Student: What part of the target does this minibinder cover?

Tutor: It lays its strands and loops across a mostly helical surface, where phenylalanine and leucine side chains mingle with charged ones. The target is a SiaC family regulatory phosphoprotein domain-containing protein from unclassified Flavobacteriales. Every structure and outcome here is a computed prediction, with no experimental check.

Student: The target sequence is: MDKFEIKEDTNTPLVLINFKTGNIKLIGSSTHSKPEEFYPTILKMLKKYFEDPAKSTKVLIDLDYYNDTSFNYIFQLVELIVGLEKFNRTQLNLEWYCHPEDRGILDDIKMISYQLQYPIKVLTYELVG

The starting binder, our first baseline, is: SKEVIAAIVVVMDFSKSNQEEIEEVIAEKANELLKKNGIEEKVEAEKLKPLVEQISKGEINKLELDVEGKILVIGTLLTPSGNLLILIELKEKN

Predicted starting complex, target first:
């Protein structure tokens, strides 16, 4: 298996794990009322990536919105990825895109970075044509 | 420094596991790794007790064992969410 992919849907984000390149993506919105029906499969595929990780891992997170229950799973995904780098199994570049006015997500990213002792790169953009 | 020969990462739910279960899983996975790499010496689960007893302290913990002239490194990391990451790594000595 070269990659695992879930296409974006109304209440769930696009998910990509490329086992050969080490590209991991989480893009869209996460508003599913039962995230326990969505995220455990992703956690399983991430554990498979851990068996033979790429030398470098690039994680791109670009979430417009997530509910509190989704956040708990998103935090777990980030915890595991950061843990893999702390074991020196890969060089991690974790980039999280968000709007500069989204103070809730910005505060969440700062809290995660502090809790995990990993400097998540925050990238902001304007939604103007 | 000496390069890594083989490694595995195991993930467990810490809240659903007792200490003896964790010791046995680590020993099983370590011995599978050793056998796959031509090492007949086995790690007994009892040798893992000092490592496993320290898991709940919330930091990375490591145990190093000499096995037939190589080094087996066993590391644990308990995440805030209760996920237990276990690194089992076989590497050349020095």
């Amino acid at each position: 298996m070269d990659k695992f992919e879930i296409k974006e849907d109304t209440n769930t984000p696009l998910v990509l794990i490329n086992f050969k390149t080490g590209n991991i993506k989480l893009i869209g919105s996460s508003t599913h009322s039962k995230p326990e029906e969505f995220y455990p499969t992703i956690l399983k595929m991430l554990k498979k990536y851990f068996e033979d990780p790429a030398k470098s891992t690039k994680v791109l997170i670009d979430l417009d919105y997530y509910n509190d229950t989704s956040f708990n799973y998103i935090f777990q995904l980030v915890e595991l990825i950061v843990g893999l780098e702390k074991f020196n199994r890969t060089q991690l570049n974790l980039e999280w895109y968000c709007h500069p006015e989204d103070r809730g997500i910005l505060d969440d990213i700062k809290m995660i970075s502090y809790q995990l002792q990993y400097p998540i790169k925050v990238l902001t953009y304007e939604l103007v044509g | 420094s000496k390069e890594v020969i083989a490694a595995i990462v195991v993930v467990m739910d810490f809240s659903k596991s007792n200490q003896e279960e964790i010791e046995e899983v680590i020993a099983e996975k370590a011995n599978e790794l050793l056998k796959k790499n031509g090492i007949e010496e086995k790690v007994e689960a009892e040798k893992l007790k000092p490592l496993v007893e320290q898991i709940s302290k919330g930091e990375i913990n490591k145990l190093e064992l000499d096995v037939e002239g190589k080094i087996l490194v066993i590391g644990t990391l308990l995440t805030p969410s209760g996920n237990l990451l276990i690194l089992i790594e076989l590497k050349e000595k020095n």

What happens with A7K? The binder's Ala7, on the first strand, only grazes target Glu51 and Arg89.

Tutor: The mutant is a poorer predicted binder. It has no reliable placement on the target, so the cause is uncertain, but a long, positive lysine may fit badly near target Arg89. Ala7 stays.

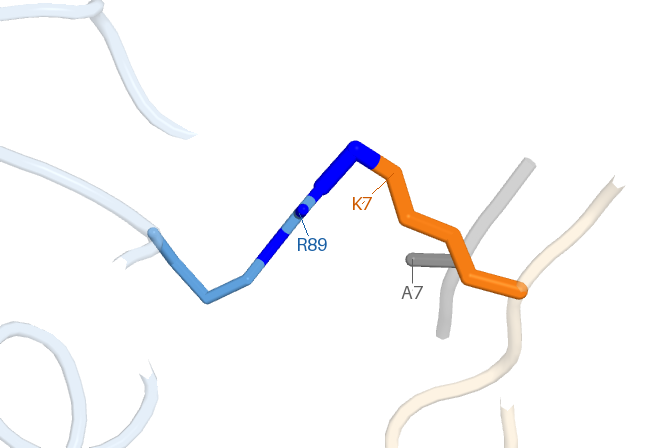
A7K beside target Arg89, with the old side chain in gray, the new one in orange and target residues in blue. Here and below, any dashes link polar atoms that lie close in one sampled model; the discussion ignores those that don't recur across predictions.

Student: And E89K? The binder's Glu89, on the fourth strand, forms a salt bridge with the target's Arg89.

Tutor: Predicted binding is about the same. Lysine makes no lasting contact with the target, which suggests that the bridge contributes little, as is common for charge pairs exposed to water. The baseline keeps glutamate.

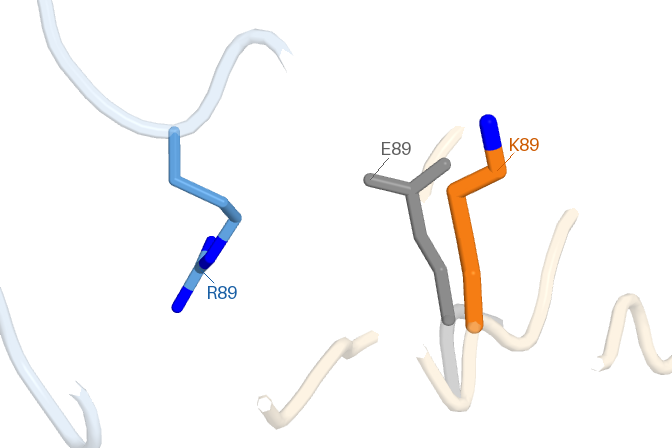
E89K beside target Arg89.

Student: On that strand, binder Leu87 rests against target Phe87 and Arg89. What does L87V do?

Tutor: It is expected to enhance affinity, and becomes the baseline. Valine keeps the Phe87 contact and lets go of Arg89. Elsewhere, binder Val9 gains packing and a backbone hydrogen bond with target Glu51. Valine suits strands well, and its shape may let the sheet settle more snugly.

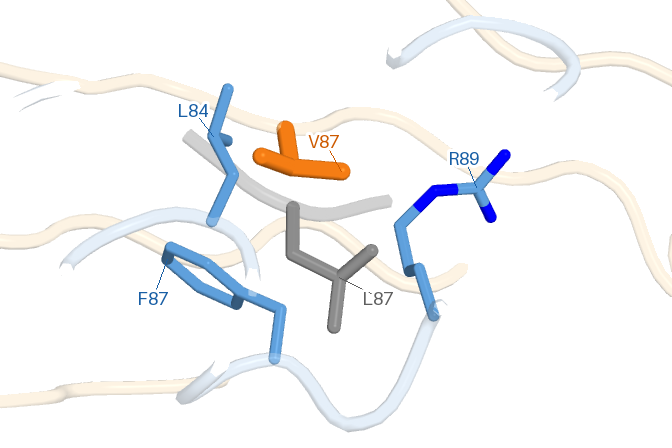
L87V with target Leu84, Phe87 and Arg89.

Student: How about L85N? Binder Leu85, also on the fourth strand, lies against target Leu80 and Gly83.

Tutor: That brings a large predicted loss, and the binder's position becomes uncertain. Leucine probably fills a nonpolar spot, where asparagine's amide would give up water without finding good hydrogen-bond partners. Leu85 remains.

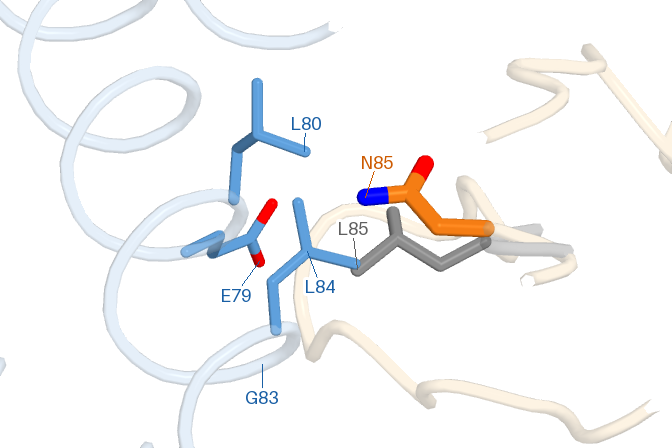
L85N laid onto the baseline's pose, with target Glu79, Leu80, Gly83 and Leu84.

Student: What about A7K with Val87 in place? Binder Ala7 still just brushes target Glu51 and Arg89.

Tutor: This mutant is far less likely to bind, by the model, and again no dependable pose emerges. A residue that hardly touches the target may still have little room to grow, though size and charge cannot be separated here. We keep alanine.

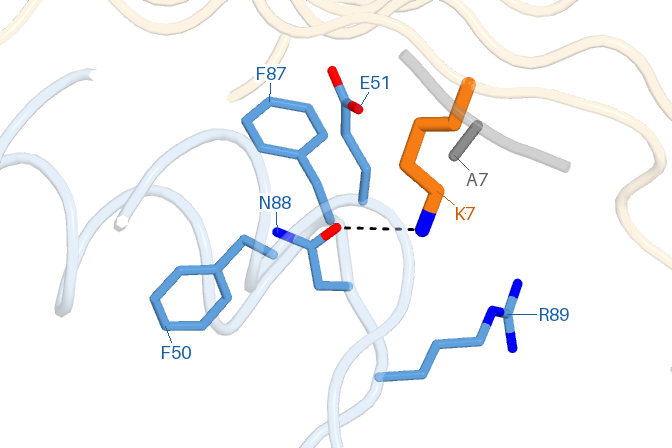
A7K with target Phe50, Glu51, Phe87 and Arg89.

Student: Binder Glu59 sits in a loop, without a consistent target contact. Does E59D matter?

Tutor: The prediction hardly moves. Aspartate makes no steady contact either, so shortening the side chain while keeping its charge probably disturbs little. The baseline is unchanged.

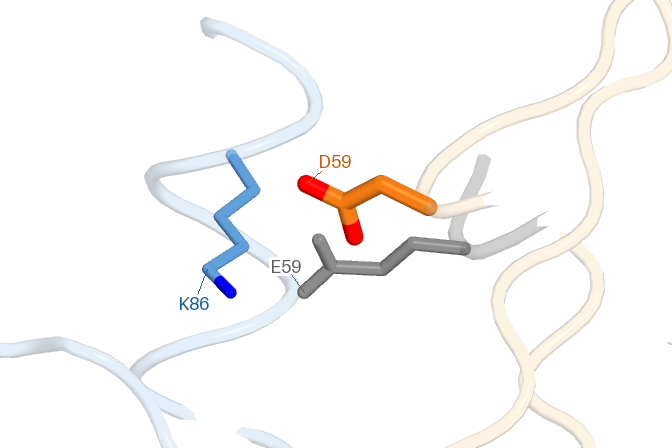
E59D near target Lys86.

Student: Binder Val87 touches target Phe87. What comes of V87E?

Tutor: It is expected to be a much weaker binder. Glutamate still touches Phe87 and forms a salt bridge with target Arg89, while binder Asn83 meets target Leu80. However, binder Val9 loses target Glu51, and binder Ser81 loses target Phe75. Putting a charge against an aromatic ring may cost more than the bridge repays. Valine stays.

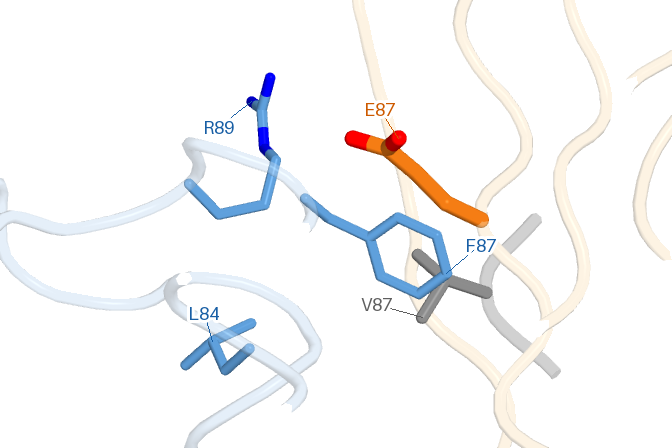
V87E with target Leu84, Phe87 and Arg89.

Student: Binder Asn83, on the fourth strand, hydrogen-bonds to target Gln76. How does N83M fare?

Tutor: It is a far better predicted binder and takes over as the baseline. The hydrogen bond goes, and methionine packs against target Glu79 and Leu80. Covering the leucine and the carbon stem of the glutamate with a flexible, nonpolar chain is probably worth more than a hydrogen bond that water can also supply.

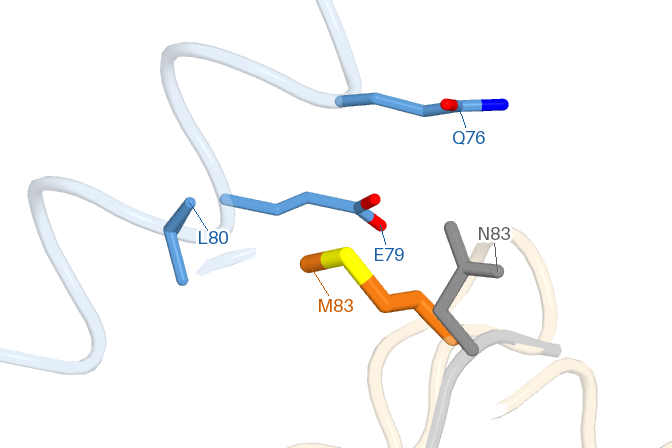
N83M with target Gln76, Glu79 and Leu80.

Student: Binder Glu89 now leans on target Arg89 as well as pairing with its charge. What about E89R?

Tutor: Expected affinity stays roughly level. The new arginine lies against target Arg89, bringing like charges together, and hydrogen-bonds to the backbone of target Phe87. These effects may cancel, but given the lysine result, this position may simply matter little. Glu89 is retained.

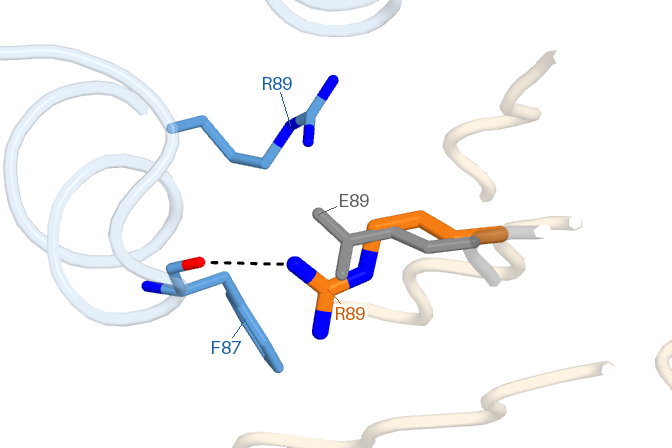
E89R with target Phe87 and Arg89.

Student: On the third strand, binder Thr76 has only a glancing contact with target Phe87. And T76H?

Tutor: There is no clear predicted gain or loss. Histidine is just as marginal against that ring. Side chains alternate between the faces of a strand, so this one probably points mostly away from the target. Threonine stays.

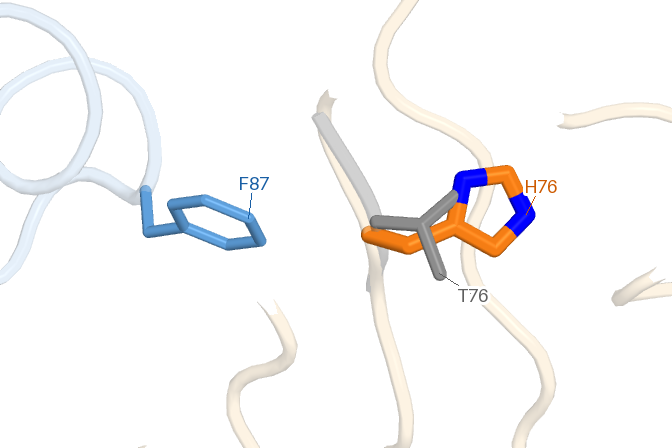
T76H near target Phe87.

Student: Its neighbor, binder Gly75, also skims target Phe87. What does G75Y do?

Tutor: It is expected to reduce affinity. Tyrosine does pack against Phe87, so the contacts alone don't explain the result. The ring may crowd its surroundings, or the backbone may need glycine's freedom. The baseline keeps Gly75.

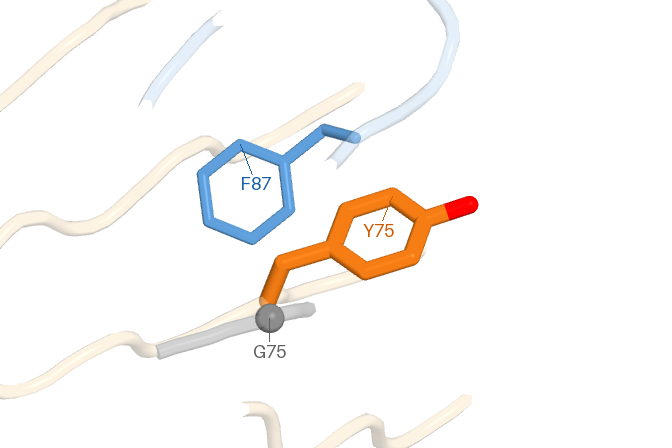
G75Y beside target Phe87.

Student: Further along that strand, binder Leu77 contacts target Gly83 and Phe87. How is L77M?

Tutor: It is about as likely to bind, by the model. Methionine keeps those contacts and also reaches target Lys86. A flexible chain of similar volume seems to do much the same job, and the change is not carried forward.

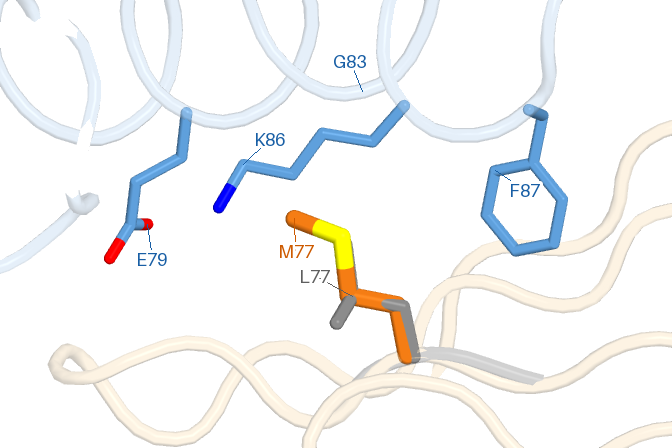
L77M with target Glu79, Gly83, Lys86 and Phe87.

Student: Binder Val9, on the first strand, touches target Lys47, Phe50 and Glu51, with a backbone hydrogen bond to Glu51. What happens with V9Y?

Tutor: The predicted loss is large. Tyrosine touches Phe50 and Glu51, but the Lys47 contact and the hydrogen bond disappear. Binder Leu85 also comes off target Leu80 and Gly83, and binder Ile60 off target Phe87. The bulky ring probably props the sheet away from the helices. Val9 remains.

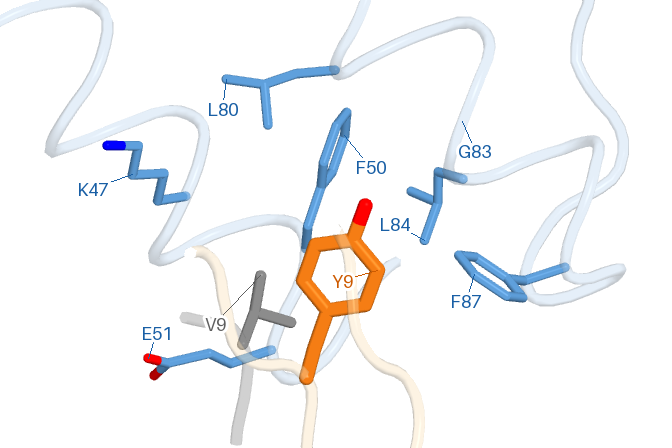
V9Y with nearby target residues, including Lys47, Phe50 and Glu51.

Student: Back at binder Val87, which sits against target Phe87, what about V87F?

Tutor: The model rates it about even with the baseline. Phenylalanine keeps that contact and adds target Asn88, while binder Glu89 stops packing against target Arg89. A larger nonpolar group apparently fits here without any net benefit, so valine stays.

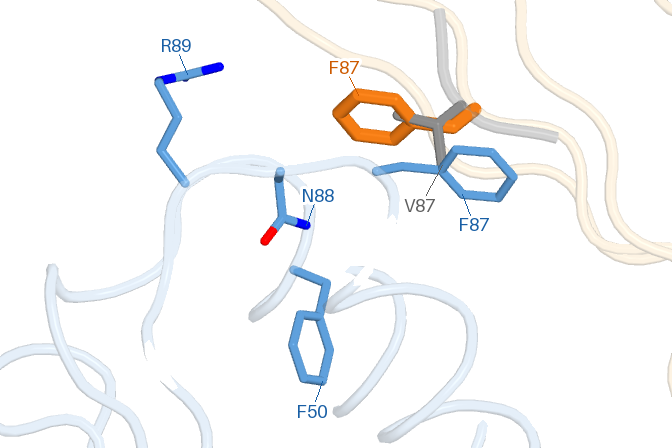
V87F with target Phe50, Phe87, Asn88 and Arg89.

Student: Binder Leu77 still meets target Gly83 and Phe87. What does L77W give?

Tutor: It is expected to be a stronger binder, and is the new baseline. Tryptophan keeps those contacts and extends to target Lys86 and Leu116. Binder Leu85 and Val87 now reach target Phe50, although Leu85 leaves target Gly83. Glycine has no side chain, so it probably leaves room on the helix for a broad ring. Methionine also reaches Lys86, which points to the wider coverage and repacking as the source of the predicted gain.

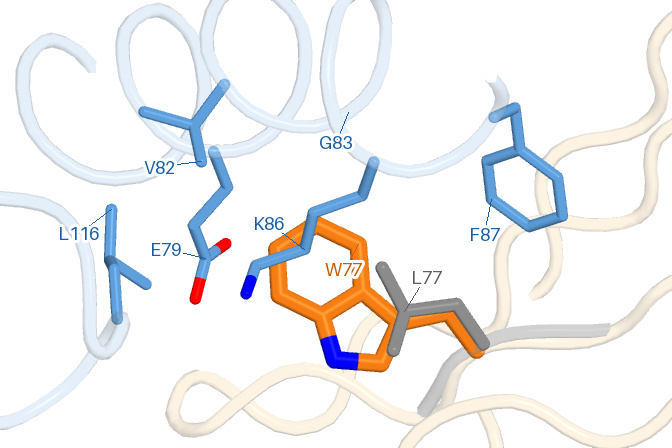
L77W with target Val82, Gly83, Lys86, Phe87 and Leu116.

Student: Binder Val87 now contacts both Phe50 and Phe87 of the target. How does V87A do?

Tutor: It is a poorer predicted binder. Alanine keeps Phe87 but loses Phe50, while binder Trp77 picks up target Val82. A methyl group is probably too small to fill the space by these rings. We keep valine.

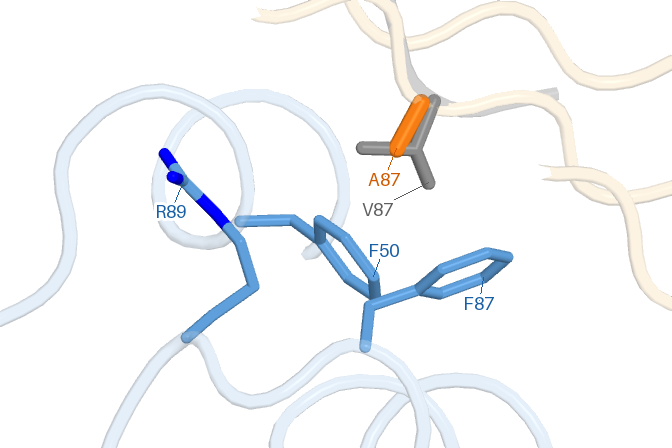
V87A with target Phe50, Phe87 and Arg89.

Student: In a loop, binder Ser81 touches target Phe75 and hydrogen-bonds to target Glu79 through both side chain and backbone. What about S81I?

Tutor: The mutant is less likely to bind, by the model. Isoleucine packs against target Phe75, Gln76 and Glu79 and keeps the backbone bond, but has no hydroxyl to offer the glutamate. Binder Pro80 also loses target Phe75. The extra packing apparently cannot replace a small, well-placed hydrogen-bond donor, so Ser81 stays.

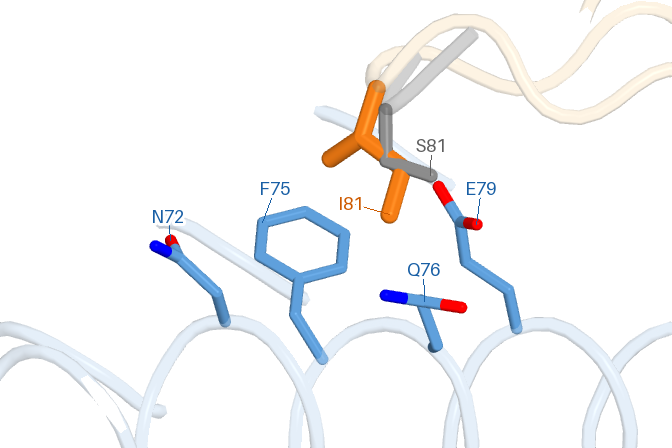
S81I with target Phe75, Gln76 and Glu79.

Student: And V9L? Binder Val9 still lies against target Lys47, Phe50 and Glu51, with its backbone bond to Glu51.

Tutor: Predicted affinity is essentially unchanged. Leucine packs against Lys47 and Phe50 and has backbone hydrogen bonds with Lys47 and Glu51. Binder Trp77 gains target Val82, binder Met83 trades target Leu80 for Gln76, and binder Leu85 loses target Phe50 and Phe87. The interface seems to absorb this modest growth, with the shifts balancing out. The baseline keeps valine.

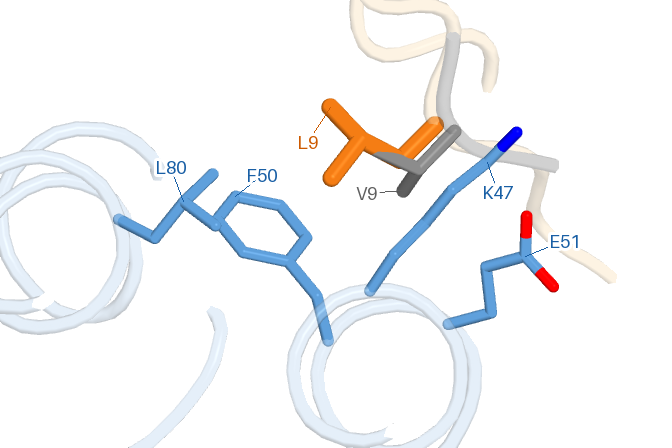
V9L with target Lys47, Phe50, Glu51 and Leu80.

Student: With binder Val87 against target Phe50 and Phe87, what does V87Y do?

Tutor: It is expected to reduce affinity. Tyrosine keeps both contacts and adds packing and a hydrogen bond with target Arg89, while binder Trp77 gains target Val82. Those contacts don't account for the predicted loss. The hydroxyl may be awkward to accommodate, but phenylalanine's even result comes from a baseline without Trp77, so bulk could also be responsible. Valine is retained.

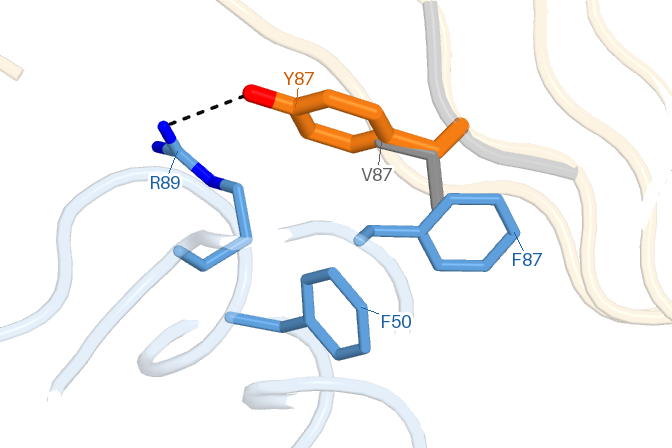
V87Y with target Phe50, Phe87 and Arg89.

Student: Which design comes out best overall?

Tutor: The one carrying L87V, N83M and L77W. It is a far better predicted binder than the start, and its interface is modelled with confidence.

Its sequence is: SKEVIAAIVVVMDFSKSNQEEIEEVIAEKANELLKKNGIEEKVEAEKLKPLVEQISKGEINKLELDVEGKILVIGTWLTPSGMLLIVIELKEKN

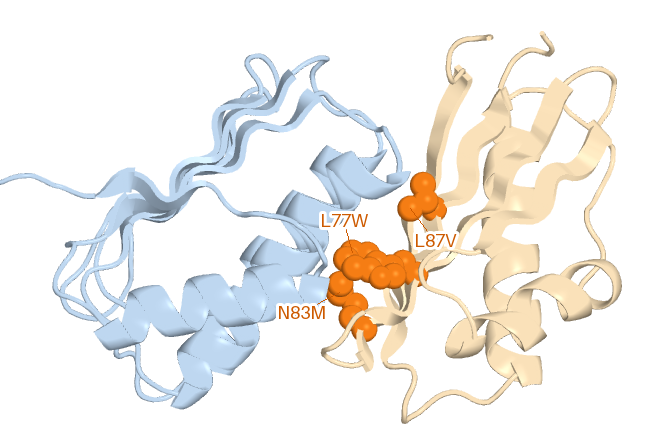
The final complex, with the target in pale blue, the binder in pale orange and the side chains that differ from the start as orange spheres.

Student: So what does this target want from a binder?

Tutor: The predictions favor nonpolar cover for the target's Phe50, Leu80, Gly83 and Phe87, extending to Leu116. On the binder, that means a broad tryptophan at 77, methionine at 83 and leucine at 85. Position 87 suits valine, with phenylalanine comparable in the setting tried. Position 9 takes a modest aliphatic side chain, valine or leucine, against target Lys47 and Phe50.

They also favor keeping binder Ser81 hydrogen-bonded to target Glu79. Binder Thr79 bonds to the same glutamate, and Val11, Ile60 and Pro80 add packing, but no mutant tests those positions. The changes at binder positions 59, 76 and 89 make little predicted difference.

In the binder, the predictions argue against lysine at 7, tyrosine at 9 or 75, isoleucine at 81, asparagine at 85, and glutamate, alanine or tyrosine at 87. They favor a close nonpolar fit over new salt bridges or hydrogen bonds to target Arg89.